Scientist: Which surface of the target does the binder cover?

Colleague: In the models, it covers a largely hydrophobic patch of strands and loops, along with part of the N-terminal helix. The target is the peptidase S9 (prolyl oligopeptidase) active site region protein from Indibacter alkaliphilus, possibly just one domain of it.

Scientist: Here is the target sequence: MDKLYTLSDPQIAPDGKSILVVVAKPDTLTNKFKSSIHQVDIATQSSQQLTFDRVSVSSPKWSPSGTQMAFIAADAEKKSQIFVLTMAGGEAKQITNSPTGVLVFSWRPDGKMIAFSQFDEVANKKK

The binder is a nanobody, which starts as: EVQLVESGGGLVQAGGSLRLSCVASGINIEHHLMAWYRQPPGNERDWVATIVGDIIAYADSVKGRFTVSRDNAKNTLYLQMNSLEPEDTATYYCWDFLANIWGQGTLVTVSS

Structure prediction before any mutation:
């Protein structure tokens, strides 16, 4: 029993049958939270962890078809980027290479593109 | 000790209403993914409803008749059951995802 875990950012799937949630657990060595994204099947109550070996993840969003999930996580240079994971299987793939880090994003309704914003680098970068 | 305790079950006529309560102790259920399940006599447990954050989902068989709510101050999950039918007869259980615990159940009997 883990009374230190928290849940946030629930996202119901387009078909209404499962929910993505961010599960955060305190890391007592660093006094920081570590988080992962889980898919919970509403009917069976079974769950599956979708992200592994990351310090933190945030902002999970289903693609409109429900076949993919996008989320924010740090790249090797500790900049926030968007990763996409195919729900059928496979590893999450980084799809942005923002030099300043991604702030927010959304799927286009047809599921073919993602719009995002990032911090300005030196002078205002207009989007 | 972590516990979930259901109450509010009983005998009711078809078309009637009941409100079930699930009181949690030893954990704070605010923001938890929680669910109601029911087990009809001689059958397996069936999912009834789930709540997490602002998301509430219902099984098709209860949509429009059952409502889930949560009172964080009382650390309690509720199931409001309206327009009850004999097929709703079951022992009702609440469940918490993170703690992975069930309550003992509360029996609802709907007479025709």
């Amino acid at each position: 029993m883990d009374k230190l875990y928290t849940l946030s950012d629930p996202q119901i799937a387009p078909d209404g049958k499962s929910i993505l949630v961010v599960v955060a657990k305190p890391d007592t060595l660093t006094n920081k939270f570590k988080s992962s994204i889980h898919q919970v099947d509403i009917a069976t109550q079974s769950s599956q962890q979708l992200t592994f070996d990351r310090v933190s993840v945030s902002s999970p969003k289903w693609s409109p078809s429900g076949t993919q999930m996008a989320f924010i996580a740090a790249d090797a240079e500790k900049k926030s980027q968007i990763f996409v994971l195919t729900m059928a299987g496979g590893e999450a793939k980084q799809i942005t290479n923002s030099p300043t880090g991604v702030l927010v994003f959304s799927w286009r309704p047809d599921g073919k593109m993602i719009a995002f914003s990032q911090f300005d680098e030196v002078a205002n970068k207009k989007k | 000790e972590v516990q979930l305790v259901e109450s509010g079950g009983g005998l009711v006529q078809a078309g009637g209403s009941l409100r079930l309560s699930c009181v949690a102790s030893g954990i704070n259920i605010e923001h938890h993914l929680m669910a109601w399940y029911r087990q009809p006599p001689g059958n397996e447990r069936d999912w009834v409803a789930t709540i997490v954050g602002d998301i509430i989902a219902y099984a098709d068989s209860v949509k429009g008749r059952f409502t889930v709510s949560r009172d964080n101050a009382k650390n309690t999950l509720y199931l409001q059951m309206n327009s009850l039918e004999p097929e709703d007869t079951a022992t009702y259980y609440c469940w918490d995802f993170l703690a992975n615990i069930w309550g003992q159940g509360t029996l609802v009997t709907v007479s025709s």

I number both chains sequentially, with no antibody scheme. How does the starting design sit?

Colleague: It has no reliable placement on the target. All structures and binding effects here are computed, and none is measured. Each design is compared with its parent, the best design up to that point.

Scientist: What does Leu33Pro do, in the binder's CDR1?

Colleague: It is predicted to be damaging. Neither parent nor mutant docks convincingly, so contacts cannot explain why. Leu33 stays.

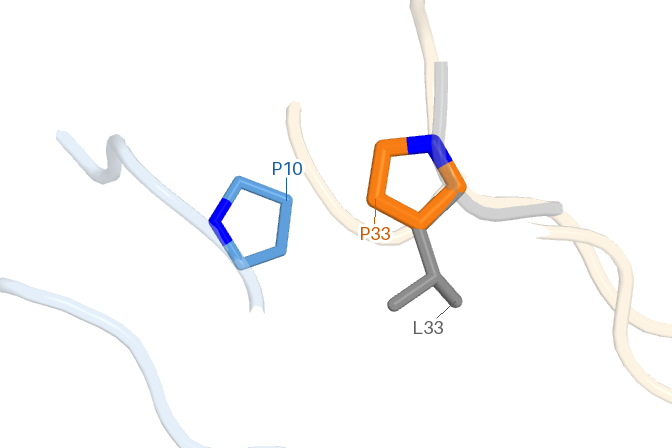
Leu33Pro near target Pro10, with the parent laid onto the new pose; close-ups show the old side chain in gray, the new in orange and target residues in blue. In every panel, a dashed line is a polar contact in that particular model; only those that persist from model to model count as bonds in the text.

Scientist: And Leu98Asp, in CDR3?

Colleague: Predicted affinity falls. A negative charge replaces a hydrophobic side chain, but the placement remains too uncertain to say what it faces.

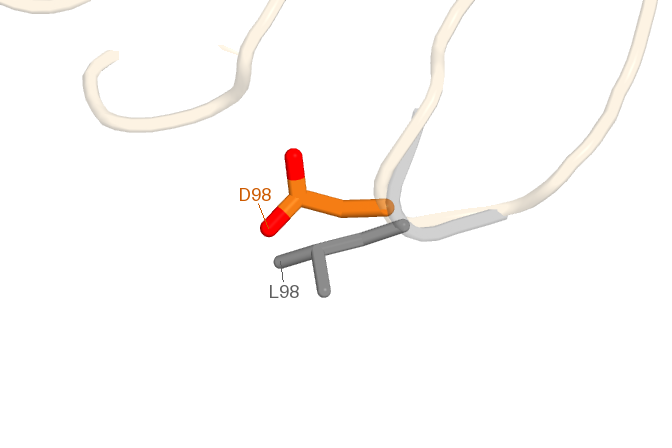
Leu98Asp, with the parent laid onto the new pose and no target residue close enough to draw.

Scientist: What about its neighbor, with Phe97Asn?

Colleague: That is expected to hurt. It trades an aromatic ring for a small amide, again with no trustworthy interface to interpret.

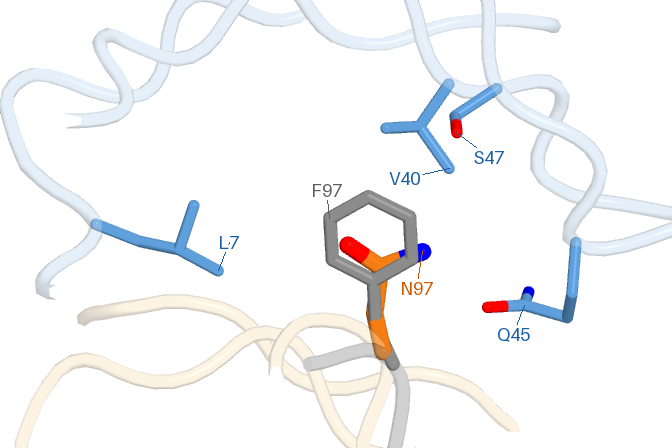
Phe97Asn with target Leu7, Val40, Gln45 and Ser47.

Scientist: How does a positive charge fare, with Leu98Arg?

Colleague: It is disfavored by the calculation. Neither charge at this position settles the binder on the target, and the starting design remains the parent.

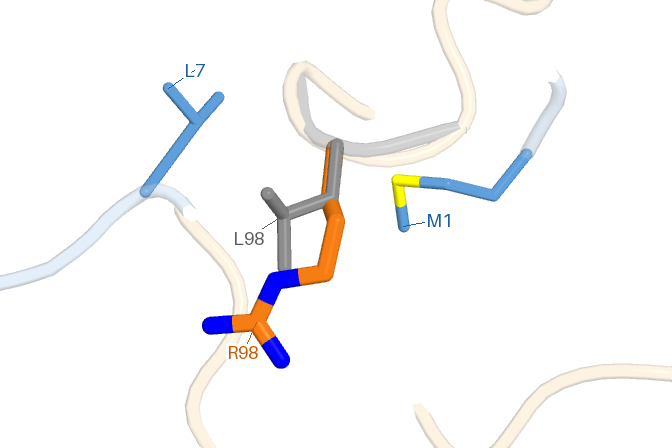
Leu98Arg near target Met1 and Leu7, with the parent laid onto the new pose.

Scientist: What happens with Phe97Tyr/Leu98Pro?

Colleague: Predicted affinity rises, and this becomes the parent. A defined interface now appears: binder Tyr97 lies against target Leu7, Val40 and Ser47, while binder Pro98 meets target Tyr5 and Leu7. Both rings suit the hydrophobic surface around that leucine, and proline may stiffen CDR3 in a useful shape. Since the mutations arrive together, neither can take the credit alone.

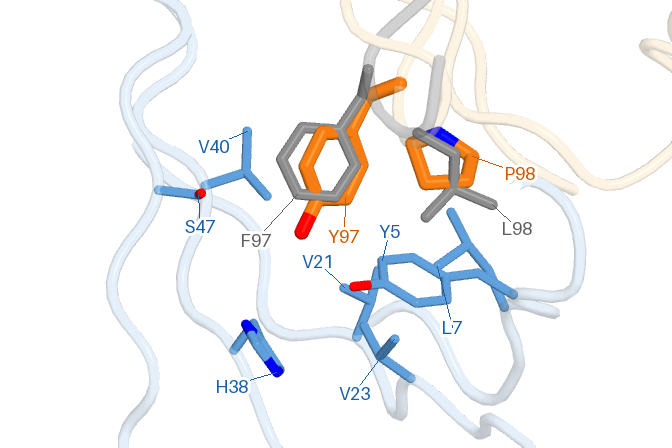
Phe97Tyr/Leu98Pro with target residues including Tyr5, Leu7, Val40 and Ser47.

Scientist: On that parent, what does Ile55Thr/Pro98Leu do?

Colleague: It is predicted to be severely damaging. In the parent, Ile55 of CDR2 rests on target Pro10, and Pro98 on target Tyr5 and Leu7; the mutant has no dependable placement. Losing proline's rigidity could be responsible, as could putting a polar threonine at a nonpolar contact. Neither mutation is kept.

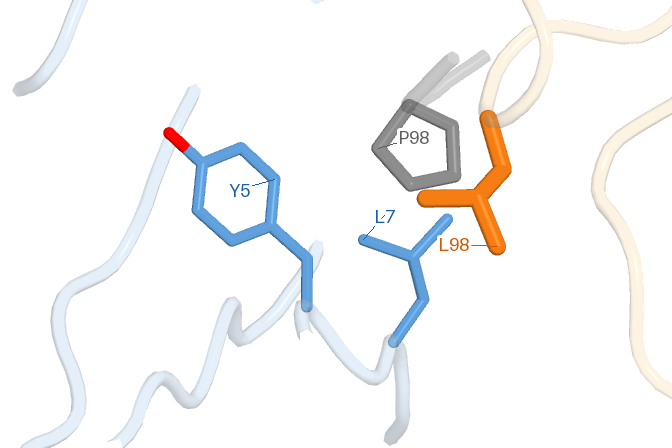
The Pro98Leu mutation with target Tyr5 and Leu7.

Scientist: And Leu33Ser?

Colleague: Predicted affinity falls sharply. Binder Leu33 contacts target Val40 in the parent, and with serine the whole docking becomes uncertain. Serine is probably too small and polar to cover this hydrophobic spot.

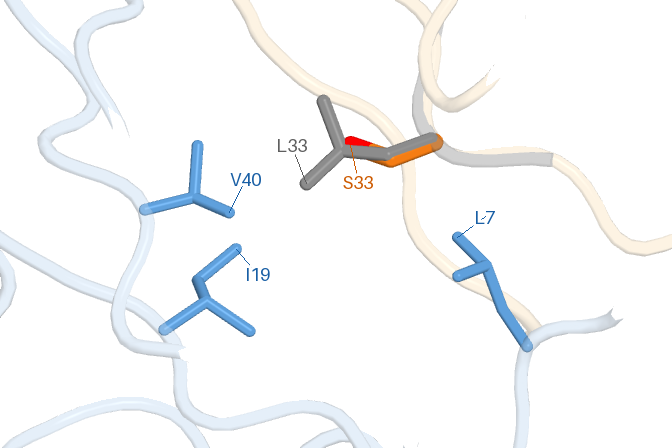
Leu33Ser laid onto the parent's pose, with target Leu7, Ile19 and Val40.

Scientist: What about Ala57Tyr, in CDR2?

Colleague: It is predicted to be advantageous, and is carried forward. Alanine only grazes target Ile12, whereas tyrosine lies against target Ile12 and Ile19 and hydrogen-bonds to the backbone of target Pro10. The ring seems to cover surface that alanine cannot reach. Elsewhere, binder His31 gains contact with target Thr6 and a backbone-to-backbone hydrogen bond with target Leu7, and binder Tyr97 gains a hydrogen bond to target Ser47.

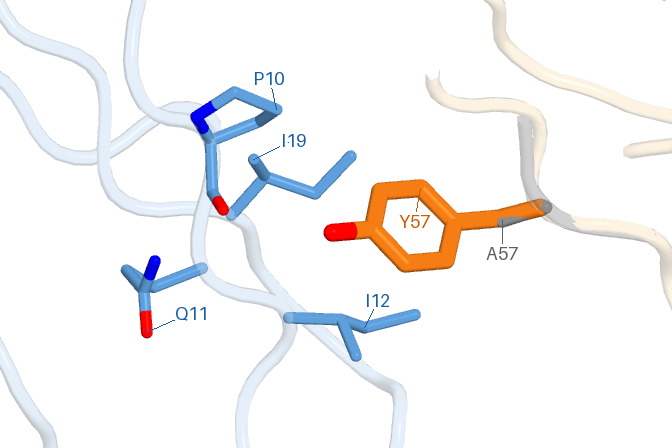
Ala57Tyr with target Pro10, Gln11, Ile12 and Ile19, the parent laid onto the new pose.

Scientist: How does Leu33Tyr fare on this parent?

Colleague: It is strongly disfavored by the calculation. Binder Leu33 now only brushes target Leu7 and Val21, yet with tyrosine there is no credible binding arrangement. This parent may be unable to accommodate the larger ring, though its contacts do not show why.

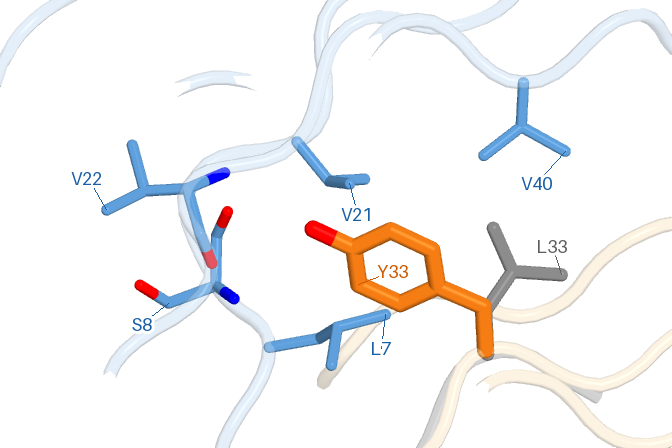
Leu33Tyr laid onto the parent's pose, with target Leu7, Ser8, Val21, Val22 and Val40.

Scientist: What does Ile55Leu/Tyr97Trp do?

Colleague: Predicted affinity decreases. Binder position 55 still touches target Pro10. Tryptophan keeps tyrosine's contacts, including the hydrogen bond to target Ser47, and adds target Val21, Val23 and His38. However, binder His31 loses its hold on target Thr6 and Leu7, and binder Thr50 leaves target Ile19. A wider footprint for one side chain need not improve the whole interface.

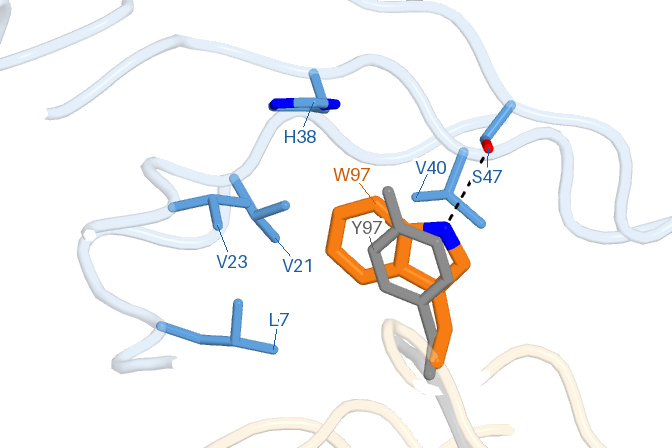
The Tyr97Trp mutation with target Leu7, Val21, Val23, His38, Val40 and Ser47.

Scientist: And Ile55Leu alone?

Colleague: It is expected to hurt, so the previous result cannot simply be blamed on tryptophan. Leucine meets target Pro10 as isoleucine does, but binder Val52 loses contact with target Leu7, and binder Tyr97 loses its hydrogen bond to target Ser47. The different branching may shift how the binder sits. Ile55 stays.

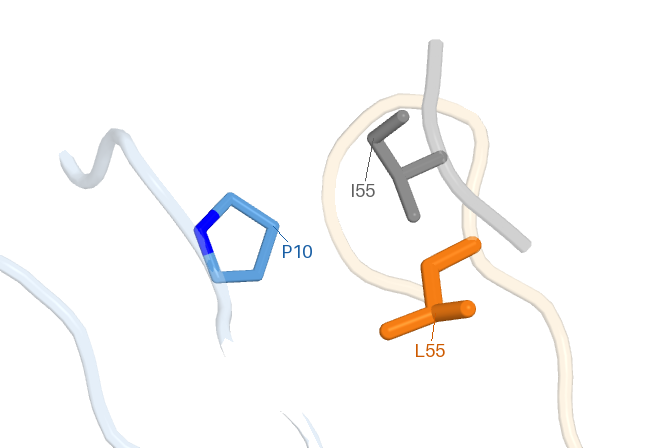
Ile55Leu with target Pro10.

Scientist: What about Met34Leu, in CDR1?

Colleague: Predicted affinity increases, making this the new parent. Neither side chain makes a lasting contact with the target, so the effect is presumably indirect, perhaps through the nanobody's internal packing. Binder Val52 gains contact with target Ser8, while binder Tyr57 adds a hydrogen bond to the backbone of target Ile12 and gives up target Ile19.

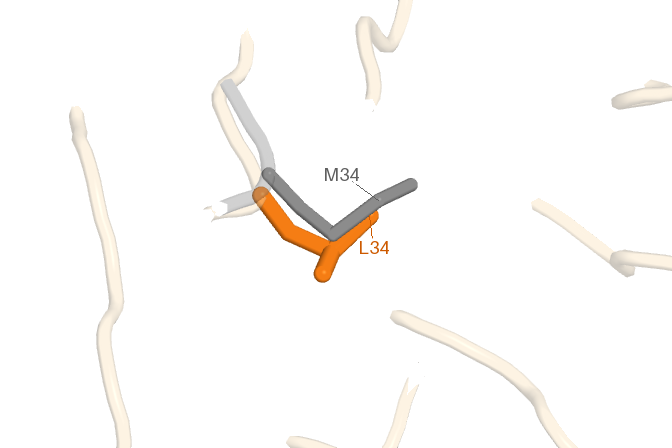
Met34Leu, with no target residue close enough to draw.

Scientist: With Leu34 in place, what does Ile55Leu do?

Colleague: It is again disfavored by the calculation. The contact with target Pro10 persists. Binder His32 gains a hydrogen bond to the backbone of target Tyr5, binder Tyr97 bonds to target His38, and binder Leu33 reaches target Val40. Against that, binder Thr50 loses target Ile19, and binder Val52 loses target Leu7 and Ser8. The CDR2 packing appears to be worth more than those gains.

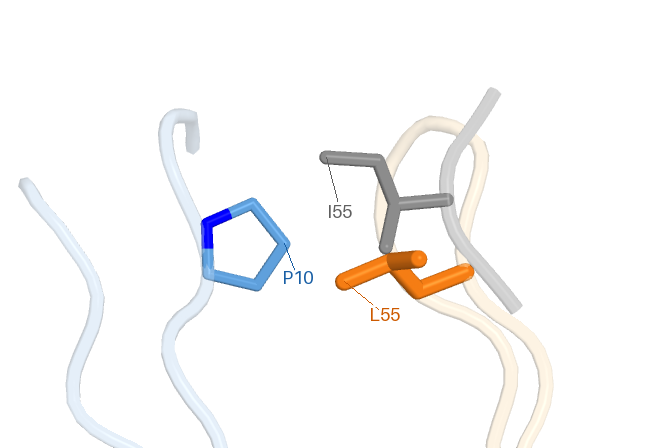
Ile55Leu beside target Pro10.

Scientist: And His31Asn, in CDR1?

Colleague: Predicted affinity falls, so His31 stays. Asparagine keeps both the contact with target Thr6 and the backbone hydrogen bond with target Leu7, which leaves the difference unexplained.

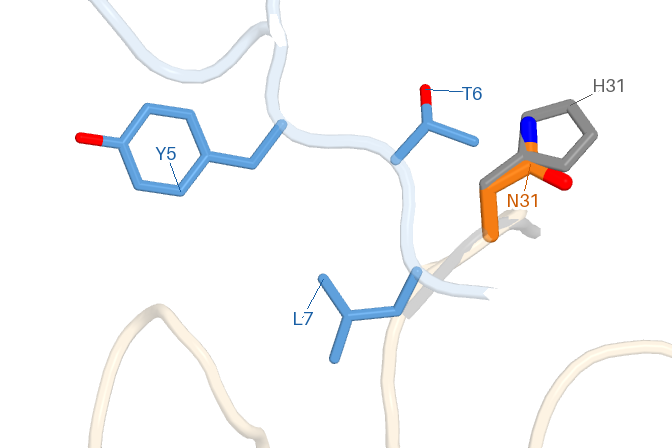
His31Asn with target Tyr5, Thr6 and Leu7.

Scientist: How does Tyr57Asn fare?

Colleague: It is expected to hurt badly. Binder Tyr57 lies against target Pro10 and Ile12 and hydrogen-bonds to their backbones; with asparagine, the binder can no longer be placed reliably. An amide can also form hydrogen bonds, but probably lacks the reach and nonpolar surface for this loop.

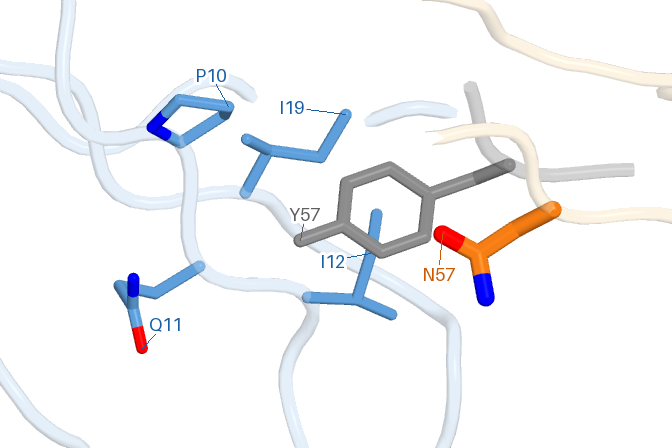
Tyr57Asn with target Pro10, Gln11, Ile12 and Ile19.

Scientist: What happens with Leu33Phe/Tyr97Ala?

Colleague: Predicted affinity decreases steeply, and the docking becomes uncertain. In the parent, Leu33 only skims target Leu7, whereas Tyr97 covers target Leu7, Val40 and Ser47 and hydrogen-bonds to that serine. Removing its ring is a plausible cause, but the phenylalanine's effect cannot be separated out.

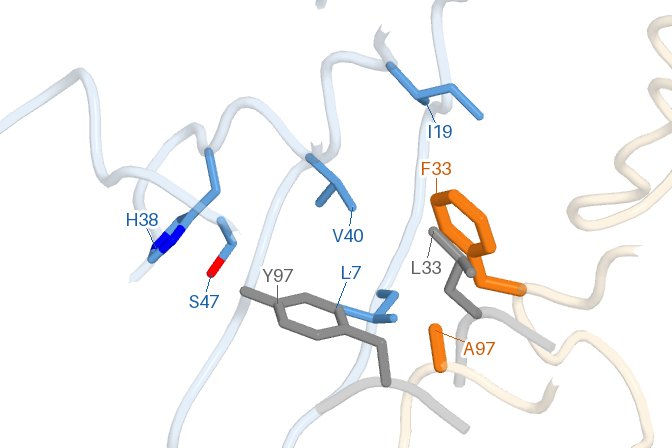
Leu33Phe/Tyr97Ala with target Leu7, Ile19, His38, Val40 and Ser47.

Scientist: And Leu33Tyr on the current parent?

Colleague: It is favored by the calculation, and is carried forward. Where leucine hardly reaches target Leu7, tyrosine settles against target Ile19 and Val40, hydrophobic partners for its ring. Binder Pro98 also gains contact with target Asp2. The earlier parent, on which this same mutation is strongly disfavored, differs only in having Met34. Leu34 perhaps repositions its neighbor so that the ring fits.

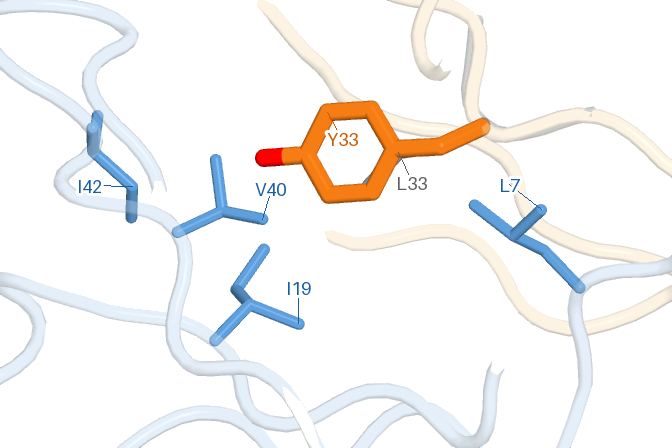
Leu33Tyr with target Leu7, Ile19, Val40 and Ile42.

Scientist: What does Tyr57Phe do?

Colleague: It is predicted to be tolerated, with about the same result as the parent, which keeps Tyr57. Without the hydroxyl, the hydrogen bonds to the target backbone disappear, but the ring still covers target Pro10 and Ile12 and adds Gln11 and Ile19. Binder Pro98 loses target Asp2. Either the ring supplies most of the benefit, or its extra packing may make up for the lost bonds.

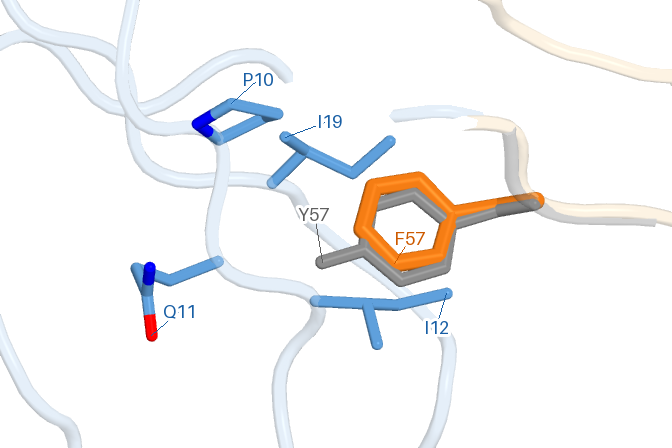
Tyr57Phe with target Pro10, Gln11, Ile12 and Ile19.

Scientist: And Tyr33Arg?

Colleague: That is predicted to be highly damaging. Binder Tyr33 covers target Ile19 and Val40, and with arginine no convincing complex emerges. Burying a charge against those hydrophobic side chains is likely to be costly.

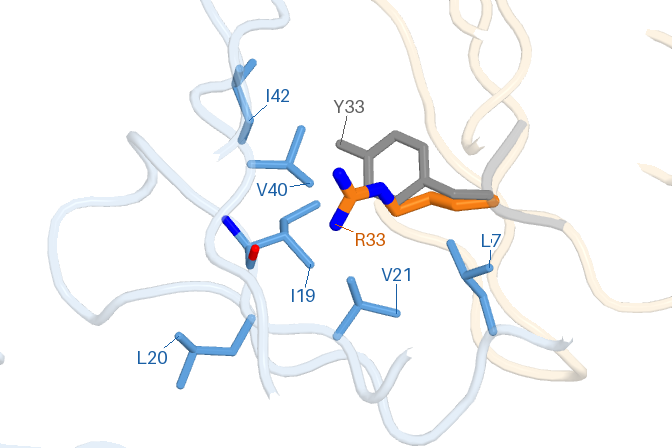
Tyr33Arg laid onto the parent's pose, with target residues including Leu7, Ile19, Val40 and Ile42.

Scientist: Which design is best overall?

Colleague: The one carrying Leu33Tyr/Met34Leu/Ala57Tyr/Phe97Tyr/Leu98Pro. The calculation strongly favors it over the start and places its interface with confidence, though whether it really binds is unknown.

Its sequence is: EVQLVESGGGLVQAGGSLRLSCVASGINIEHHYLAWYRQPPGNERDWVATIVGDIIYYADSVKGRFTVSRDNAKNTLYLQMNSLEPEDTATYYCWDYPANIWGQGTLVTVSS

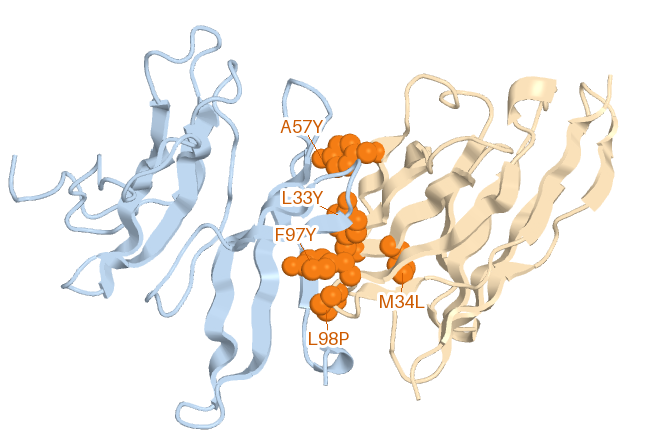
The whole final complex, with the target in pale blue, the binder in pale orange and the side chains that differ from the start as orange spheres.

Scientist: So what does this target want from a binder?

Colleague: The predictions favor rings over its hydrophobic strands. In CDR3, that means Tyr97 and Pro98 together around target Leu7, with the tyrosine bonding to target Ser47. In CDR1, they favor Tyr33 on target Ile19 and Val40, provided Leu34 replaces methionine beside it, and histidine over asparagine at 31, where the backbone pairs with target Leu7. In CDR2, they favor tyrosine or phenylalanine at 57 against the target loop from Pro10 to Ile12, and isoleucine at 55, supported by the packing of binder Thr50 and Val52. Binder Tyr37, Trp47, Trp95 and Trp102 complete the modelled interface around target Val40, Ile42 and Gln45, although no design varies them.

The predictions argue against serine, proline or arginine at binder position 33, leucine at 55, small side chains at 57 or 97, and charges at 98. They favor adding contacts while preserving the existing packing, and judging each mutation in the context of its neighbors.